The DNA-binding transcriptional regulator YiaG from Pseudomonadota, which contains an XRE-type helix-turn-helix domain, poses a mixed chemical problem. The site combines a strand with exposed backbone hydrogen-bonding groups, small nonpolar patches and helices carrying both kinds of charge. The binder here is an 83-residue miniprotein. All structures and outcomes below come from computation, and none has been measured.

Target sequence: MLHYTSCGLQNIWLRNGYTTVKTAYGEATSIHDLDGLHKAIGLYLVNNKPRLTGAELRFLRKELDLSQSHLATMLGVSEPSIRGWENNRSKVSAPAEKILRAMYAAKVNGHRDINSLLERISQLNRDIHSVKIELEETKSGWKQAA

Starting binder: MSRRVLDPSASGRAARLANRFPIRISYRPVYEEDENIQIFQNRSERDQFVIILERGGRVSYVIVDNPRSVEEAIEVARRVLER

The two are predicted to dock like this:
Amino acid sequence: MLHYTSCGLQNIWLRNGYTTVKTAYGEATSIHDLDGLHKAIGLYLVNNKPRLTGAELRFLRKELDLSQSHLATMLGVSEPSIRGWENNRSKVSAPAEKILRAMYAAKVNGHRDINSLLERISQLNRDIHSVKIELEETKSGWKQAA
Amino acid sequence: MSRRVLDPSASGRAARLANRFPIRISYRPVYEEDENIQIFQNRSERDQFVIILERGGRVSYVIVDNPRSVEEAIEVARRVLER
């Protein structure tokens, strides 16, 4: 498996979907379909994590192409609040987190899933943690493995 | 061939992709070639590089371990993309 950390998350593992070549000049690994991989990661976070970490918040904000200032405006909070959440100095408020997940889901899947997403988030068990997020490339694109 | 300090406001697809996720937290920018190549060095593992390269409308993400130089990292990345 490949440990994919440059996205800023430390628990992302790829079962396949990469090519490794060893040469006299070094070893290179190419990741296939990076846009699809990031979409799969983002959808996993918004649909499956009971609570988002600061790094996961930052990941979703970056995928939305929003500055901390712009996100703060959209959520009705201060920019220092966003910074504090992303750096784990404080926990993301539950309402702000739900809005961010809905914003991401709307961008990726369209607005029709927003109510369903909010219901699923409310039902997630806070005590269930997955240390690793494993992903697999299939003929239909990147998917969560197991 | 030109070398320049990375411009955070750069507008190429590789630069825009690099800005979409927090690569700069774990990696420092070390090089770019035109708007199409962005090169980052791992802050903790100084012999690892990430190269984001746009070619023919496709963006590639290449991790290079143990190159002898940035120039060799680029060369190795191009070789893996030619396969």

The starting binder, our first running best, pairs its fourth strand with target E27 to I31. Its third helix lies against target V21 to S30, while its first two helices reach toward target C7, L34 and E63. Swaps always name binder residues.

## Design 1

In N19T/R20W/V64R/V80M, the old R20 forms salt bridges with target D35 and E63, and V80 rests on target V21, A28 and S30. N19 and V64 only graze the target. With these swaps, predicted binding comes out far weaker than for the running best. No reliable pose emerges, so lost charge pairing and crowding are only possible causes.

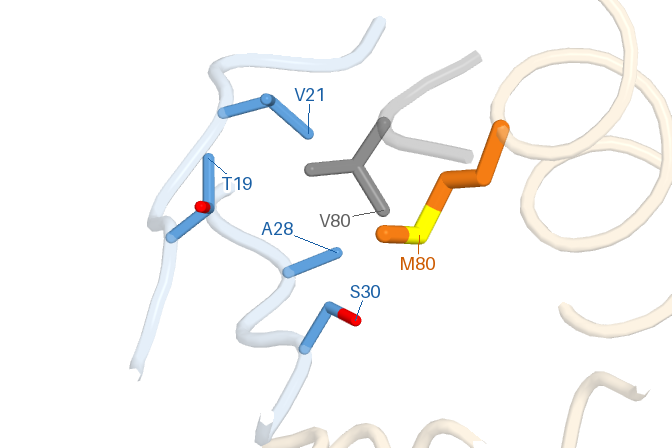
V80M beside target V21, A28 and S30, with the old side chain gray, the new one orange and target residues blue. The close-ups each come from a single predicted structure, whose polar contacts are dashed; the discussion ignores those that don't recur across predictions.

## Design 2

Consider F21E/P22W/Y61H/P67L. F21 lies on target L34 and H38, P22 on target C7 and R58, and Y61 on target Y4, S6, I31 and L34, while P67 skims target Y25. Predicted affinity is sharply lowered, and the binder's placement is uncertain. Putting a charge beside a leucine may be part of the cost.

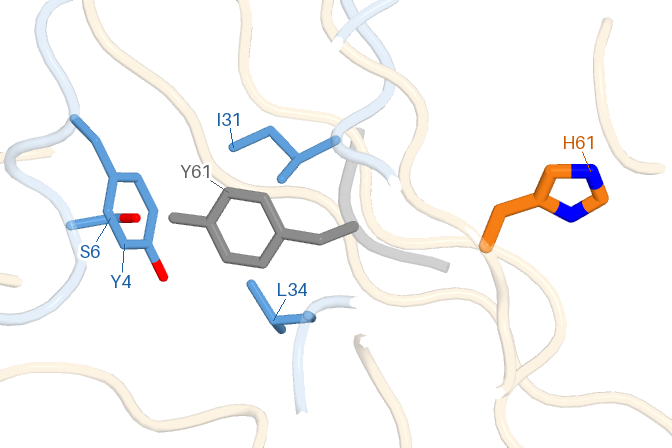
Y61H overlaid on the earlier pose, with target Y4, S6, I31 and L34.

## Design 3

Y27H/V80M replaces a first-strand tyrosine touching target S6 and the valine against target V21, A28 and S30. The change seems to hurt predicted binding. Without a dependable pose, either the smaller ring or the longer methionine could be responsible.

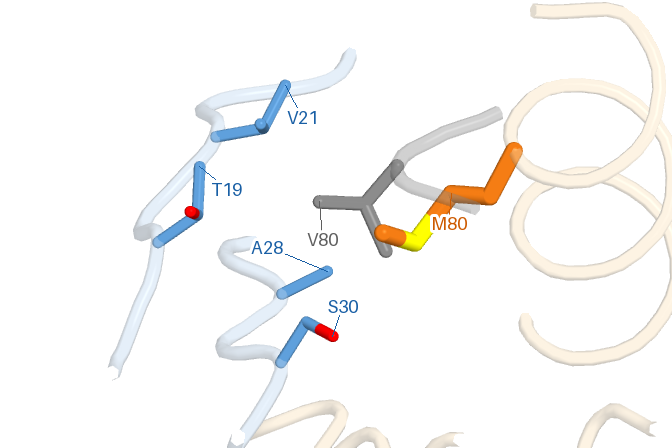
V80M with target V21, A28 and S30.

## Design 4

I23L/V64K/R68L/V76F alters three marginal contacts along with V76, which sits against target Y25, G26 and A28. The variant is predicted to engage the target much less strongly than the running best. Its pose is unresolved, though phenylalanine may be too bulky for the valine's spot.

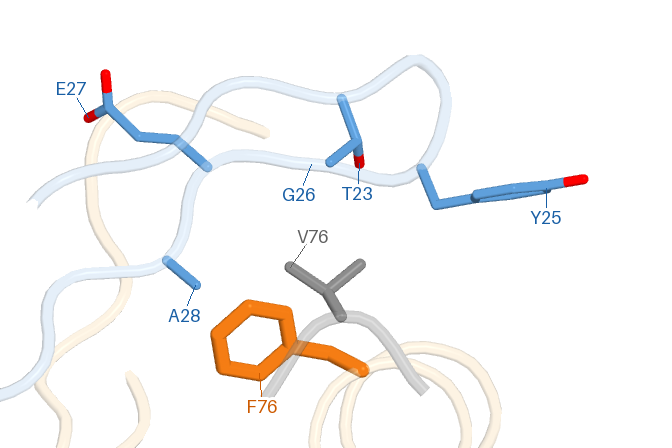
V76F overlaid on the earlier pose, with target T23, Y25, G26 and A28.

## Design 5

S26T/Y61K/I63R/D65E centers on the pairing strand, where residues 61, 63 and 65 make backbone hydrogen bonds to target I31, T29 and E27. S26 has no lasting contact. Against the target, the variant is predicted to perform far worse, with no trustworthy pose. Two positive charges replacing largely nonpolar side chains plausibly disfavor the pairing.

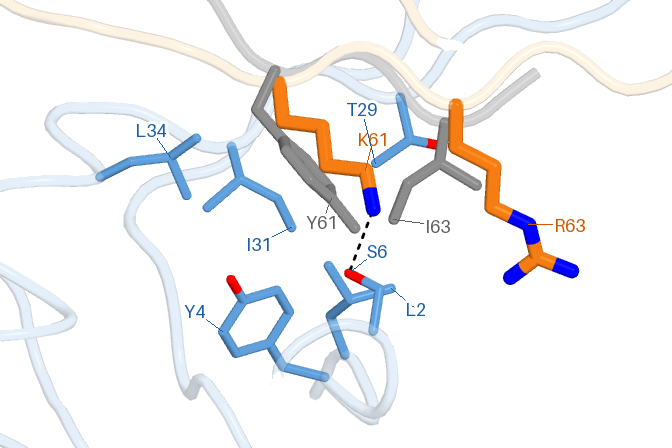
Y61K and I63R with target Y4, T29, I31 and L34.

## Design 6

I23M changes a second-helix residue that just brushes target S6. Modelled binding comes out about equal to the running best. M23 finds no steady partner, while binder P22 gains target G8 and binder V80 loses target S30. This position appears peripheral, and the starting binder stays in place.

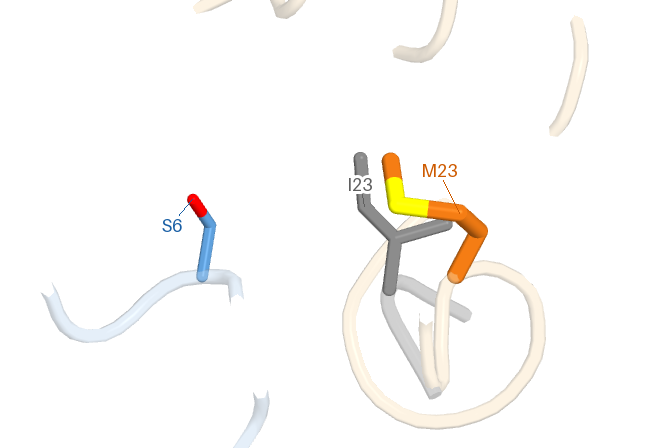
I23M near target S6.

## Design 7

Consider F21D/V62T/I63W/R79Y. F21 covers target L34 and H38, V62 meets target S30, I63 pairs with target T29, and R79 grazes target Y25. Predicted affinity is lowered, and no pose is convincing. As in design 2, an acid at position 21 is a suspect, but it never appears alone.

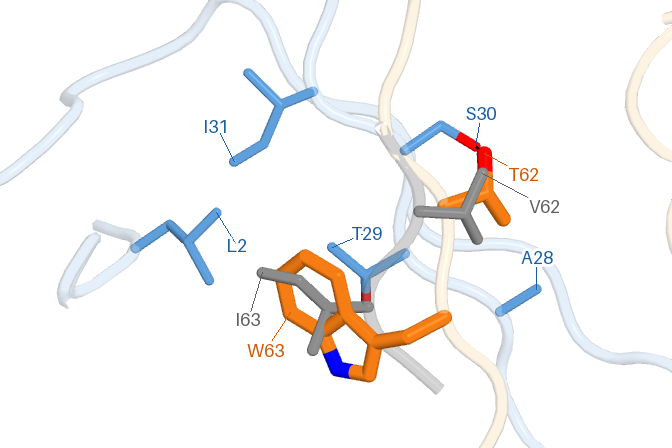
I63W and V62T with target A28, T29, S30 and I31.

## Design 8

R79E reverses the charge of a third-helix residue in faint contact with target Y25. The change seems to help predicted binding, and this becomes the running best. E79 settles on target T23. So does binder V76, which leaves target A28, while binder V80 leaves target V21 and A28. The helix apparently reseats. An acid may also suit the nearby target K22, although no salt bridge appears.

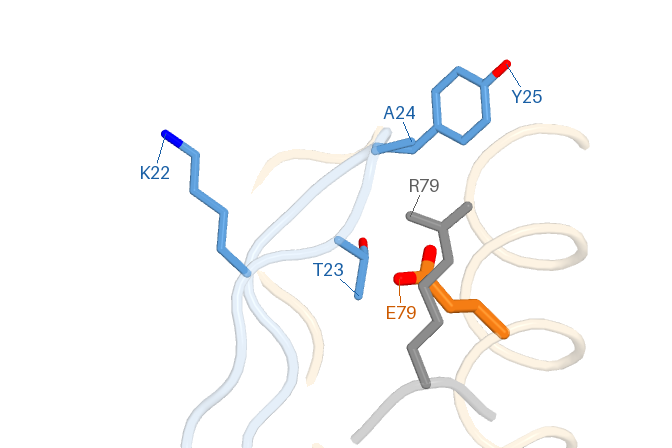
R79E with target K22, T23, A24 and Y25.

## Design 9

R20P/V62F/D65S/E79L replaces the partners of target D35, A28, E27 and T23, respectively. The variant is expected to engage the target far less strongly than the running best. It has no credible pose. Proline removes a salt bridge and may distort the first helix, and the useful glutamate goes too.

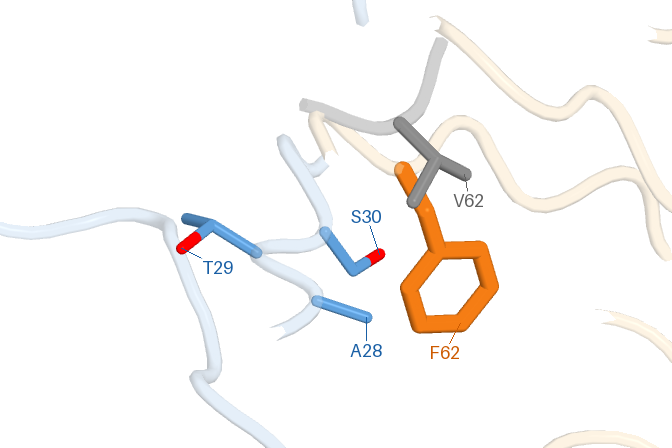
V62F with target A28, T29 and S30.

## Design 10

In L17R/R24F/Y61L/D65E, neither L17 nor R24 holds a steady contact beforehand. Y61 spreads over target Y4, S6, I31 and L34 and hydrogen-bonds to target S6, while D65 pairs with the backbone of the like-charged target E27. The variant is predicted to perform better, and all four swaps carry forward.

L61 keeps the backbone bond to target I31 and the packing on target L34. Binder V59 now bonds to the backbone of target D33 and L34, while E65 drifts from target E27, and R17 and F24 stay free. A compact leucine may let the strands pair further along, but no swap is isolated.

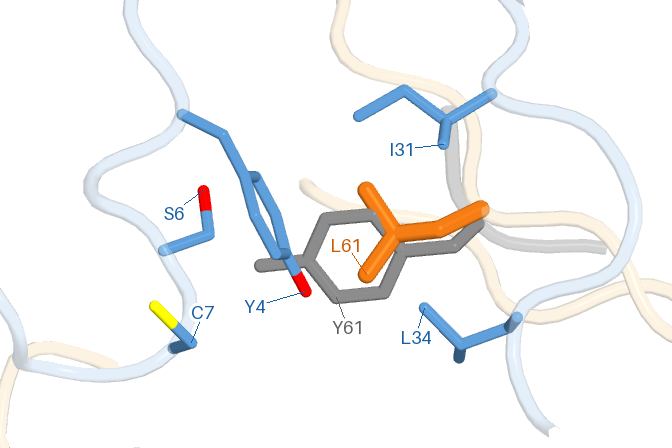
Y61L with target Y4, S6, I31 and L34.

## Design 11

I25L/E72F changes I25, which leans on target R58 and K62, and E72, which lies against target Y25. Predicted binding comes out weaker than for the running best. L25 loses its contacts, F72 still meets target Y25, and binder E79 gives up a hydrogen bond to the backbone of target A24. A second aromatic ring apparently does not offset these losses.

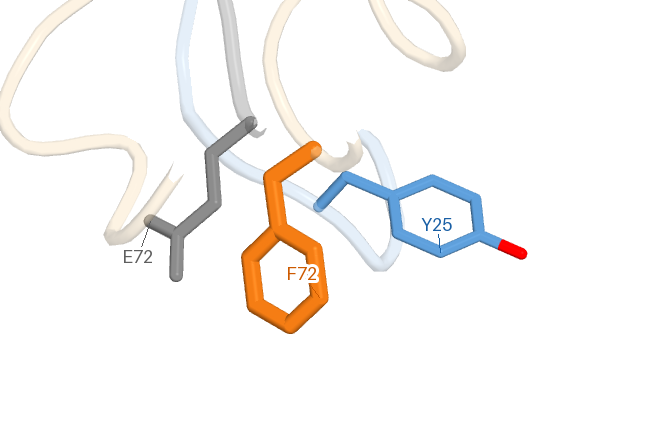
E72F beside target Y25.

## Design 12

Consider R20I/P22Q/I23V/V64I. R20 forms a salt bridge with target D35, P22 touches target K62, V64 touches target A28, and I23 is free. Computed affinity is greatly lowered. I64 retains its contact, but residues 20, 22 and 23 have none that persists. Losing the hold of this region on the target's helices is a likely cause.

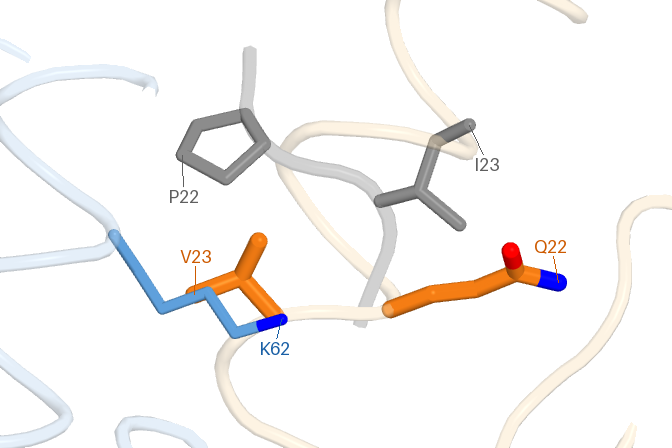
P22Q and I23V near target K62, with the old binder overlaid on the new pose.

## Design 13

E79V/R83W replaces residues that rest on target T23 and V21 and hydrogen-bond to the backbone of target A24 and K22, respectively. The change seems to hurt modelled binding. Neither new side chain keeps a contact, and binder V59 loses its backbone bonds. This edge probably favors flexible polar groups that can reach the target's backbone.

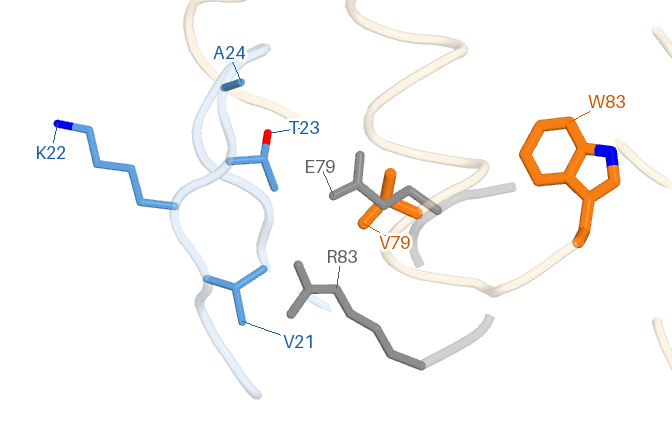
E79V and R83W with target V21, K22, T23 and A24.

## Design 14

F24Y/S60Y changes F24, which has no regular partner, and S60, which skims target S30 to H32. The variant is predicted to engage the target about as strongly as the running best, and is not kept. Y24 reaches target C7 and Y60 reaches target H32, but binder F21 slips off target L34. The gains and the loss may cancel.

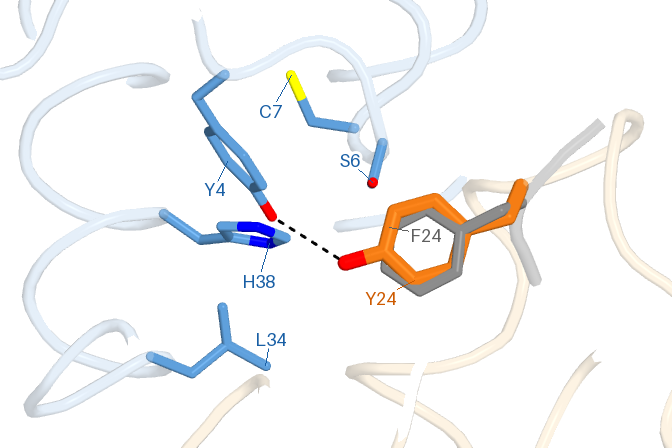
F24Y with target S6, C7, L34 and H38.

## Design 15

L61W/E79W puts tryptophan in place of the leucine on target L34 and the glutamate at target T23 and A24. The variant is predicted to perform far worse than the running best, and no pose is reliable. The large rings could crowd either site, and residue 79 loses its acid group.

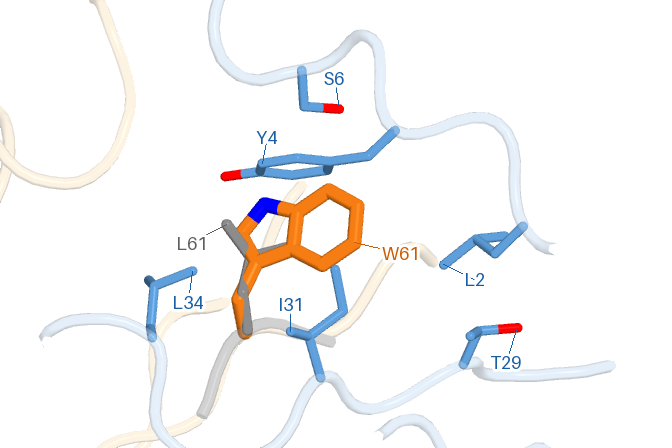
L61W with target Y4, S6, I31 and L34.

## Design 16

F21M/V64A changes the loop residue on target L34 and the strand residue on target A28. Predicted binding comes out stronger, making this the running best. M21 contacts target S6, L34 and H38, while A64 hardly reaches target A28. Binder R17 now lies on target L34 and forms a salt bridge with target D35. Flexible methionine may fit this patch better than a rigid ring, though the alanine could also contribute.

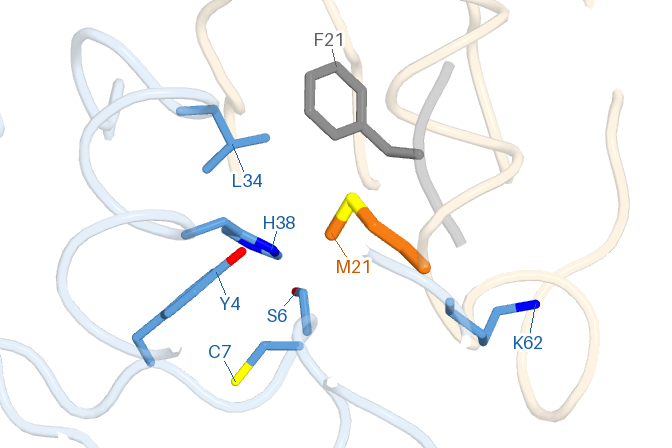
F21M with target S6, L34 and H38, the old binder overlaid on the new pose.

## Design 17

Consider E72R/V76D, on the third helix. Both old residues lie against target Y25, and V76 also touches target T23. Predicted affinity is steeply lowered. R72 keeps its contact and D76 hydrogen-bonds to target T23 but leaves the tyrosine. Farther off, binder R20 loses a salt bridge to target D65. Partly burying an acid probably costs more than the new bond repays.

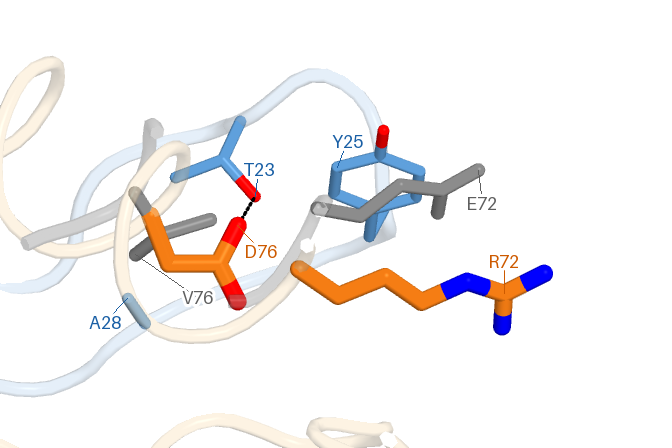
V76D and E72R with target T23, Y25 and A28.

## Design 18

V80T adds polarity to the residue resting on target V21. The change seems to do nothing to predicted binding and is not kept. T80 holds the same contact, although binder M21 loses target L34. Threonine's valine-like shape probably explains the tolerance.

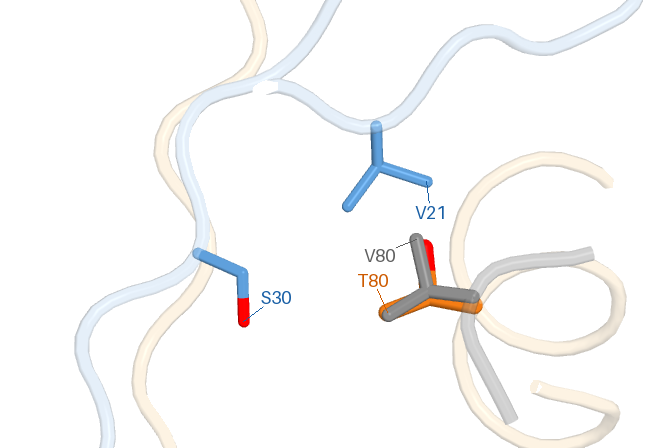
V80T with target V21 and S30.

## Design 19

R20E reverses a charge that pairs with target D65, lies along target K62 and sits near target K107. The variant is predicted to engage the target less strongly than the running best. E20 only grazes target D65, and binder R17 loses its packing on target L34 and D35 and its hydrogen bond to target H38. Attraction to the nearby acids seems to outweigh repulsion from the lysine.

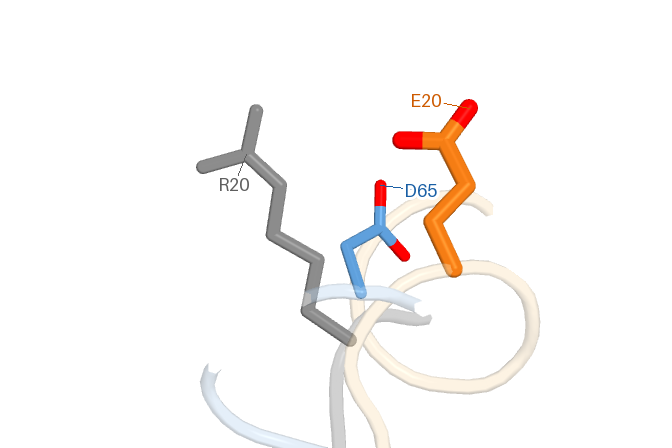
R20E near target D65, with the old binder overlaid on the new pose.

## What the target favors

Design 16 is the best overall, with a confidently modelled interface and predicted binding far above the start. It carries L17R/F21M/R24F/Y61L/V64A/D65E/R79E.

Final binder: MSRRVLDPSASGRAARRANRMPIFISYRPVYEEDENIQIFQNRSERDQFVIILERGGRVSLVIAENPRSVEEAIEVAREVLER

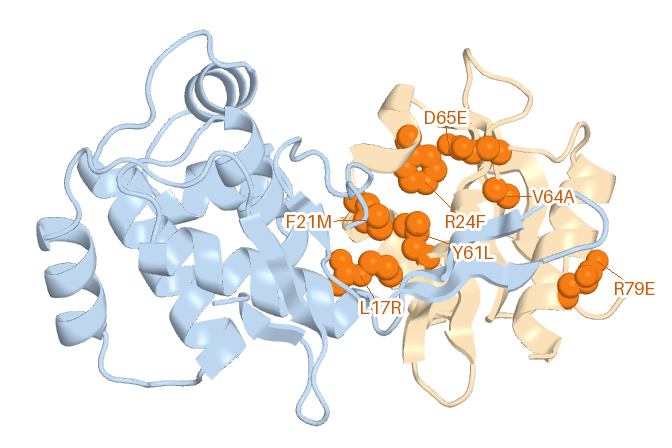
The final complex, with the target pale blue, the binder pale orange and the changed side chains as orange spheres.

The predictions favor a strand whose residues 59, 61 and 63 pair with the target's backbone between T29 and L34. Around target L34, they favor moderate nonpolar side chains: binder V59, L61 and M21. Arginines at binder 17 and 20 complement target D35, E63 and D65. On the third helix, small branched residues at 76 and 80 cover target T23, Y25 and V21, with glutamate at 79 reaching target T23 and A24.

They disfavor acids at binder 20, 21 and 76, charge or tryptophan at 61, and nonpolar replacements at 79. Only the preferences for R20 and E79 and the tolerance at 23 and 80 rest on single swaps; the rest are inferred from contacts and combined changes.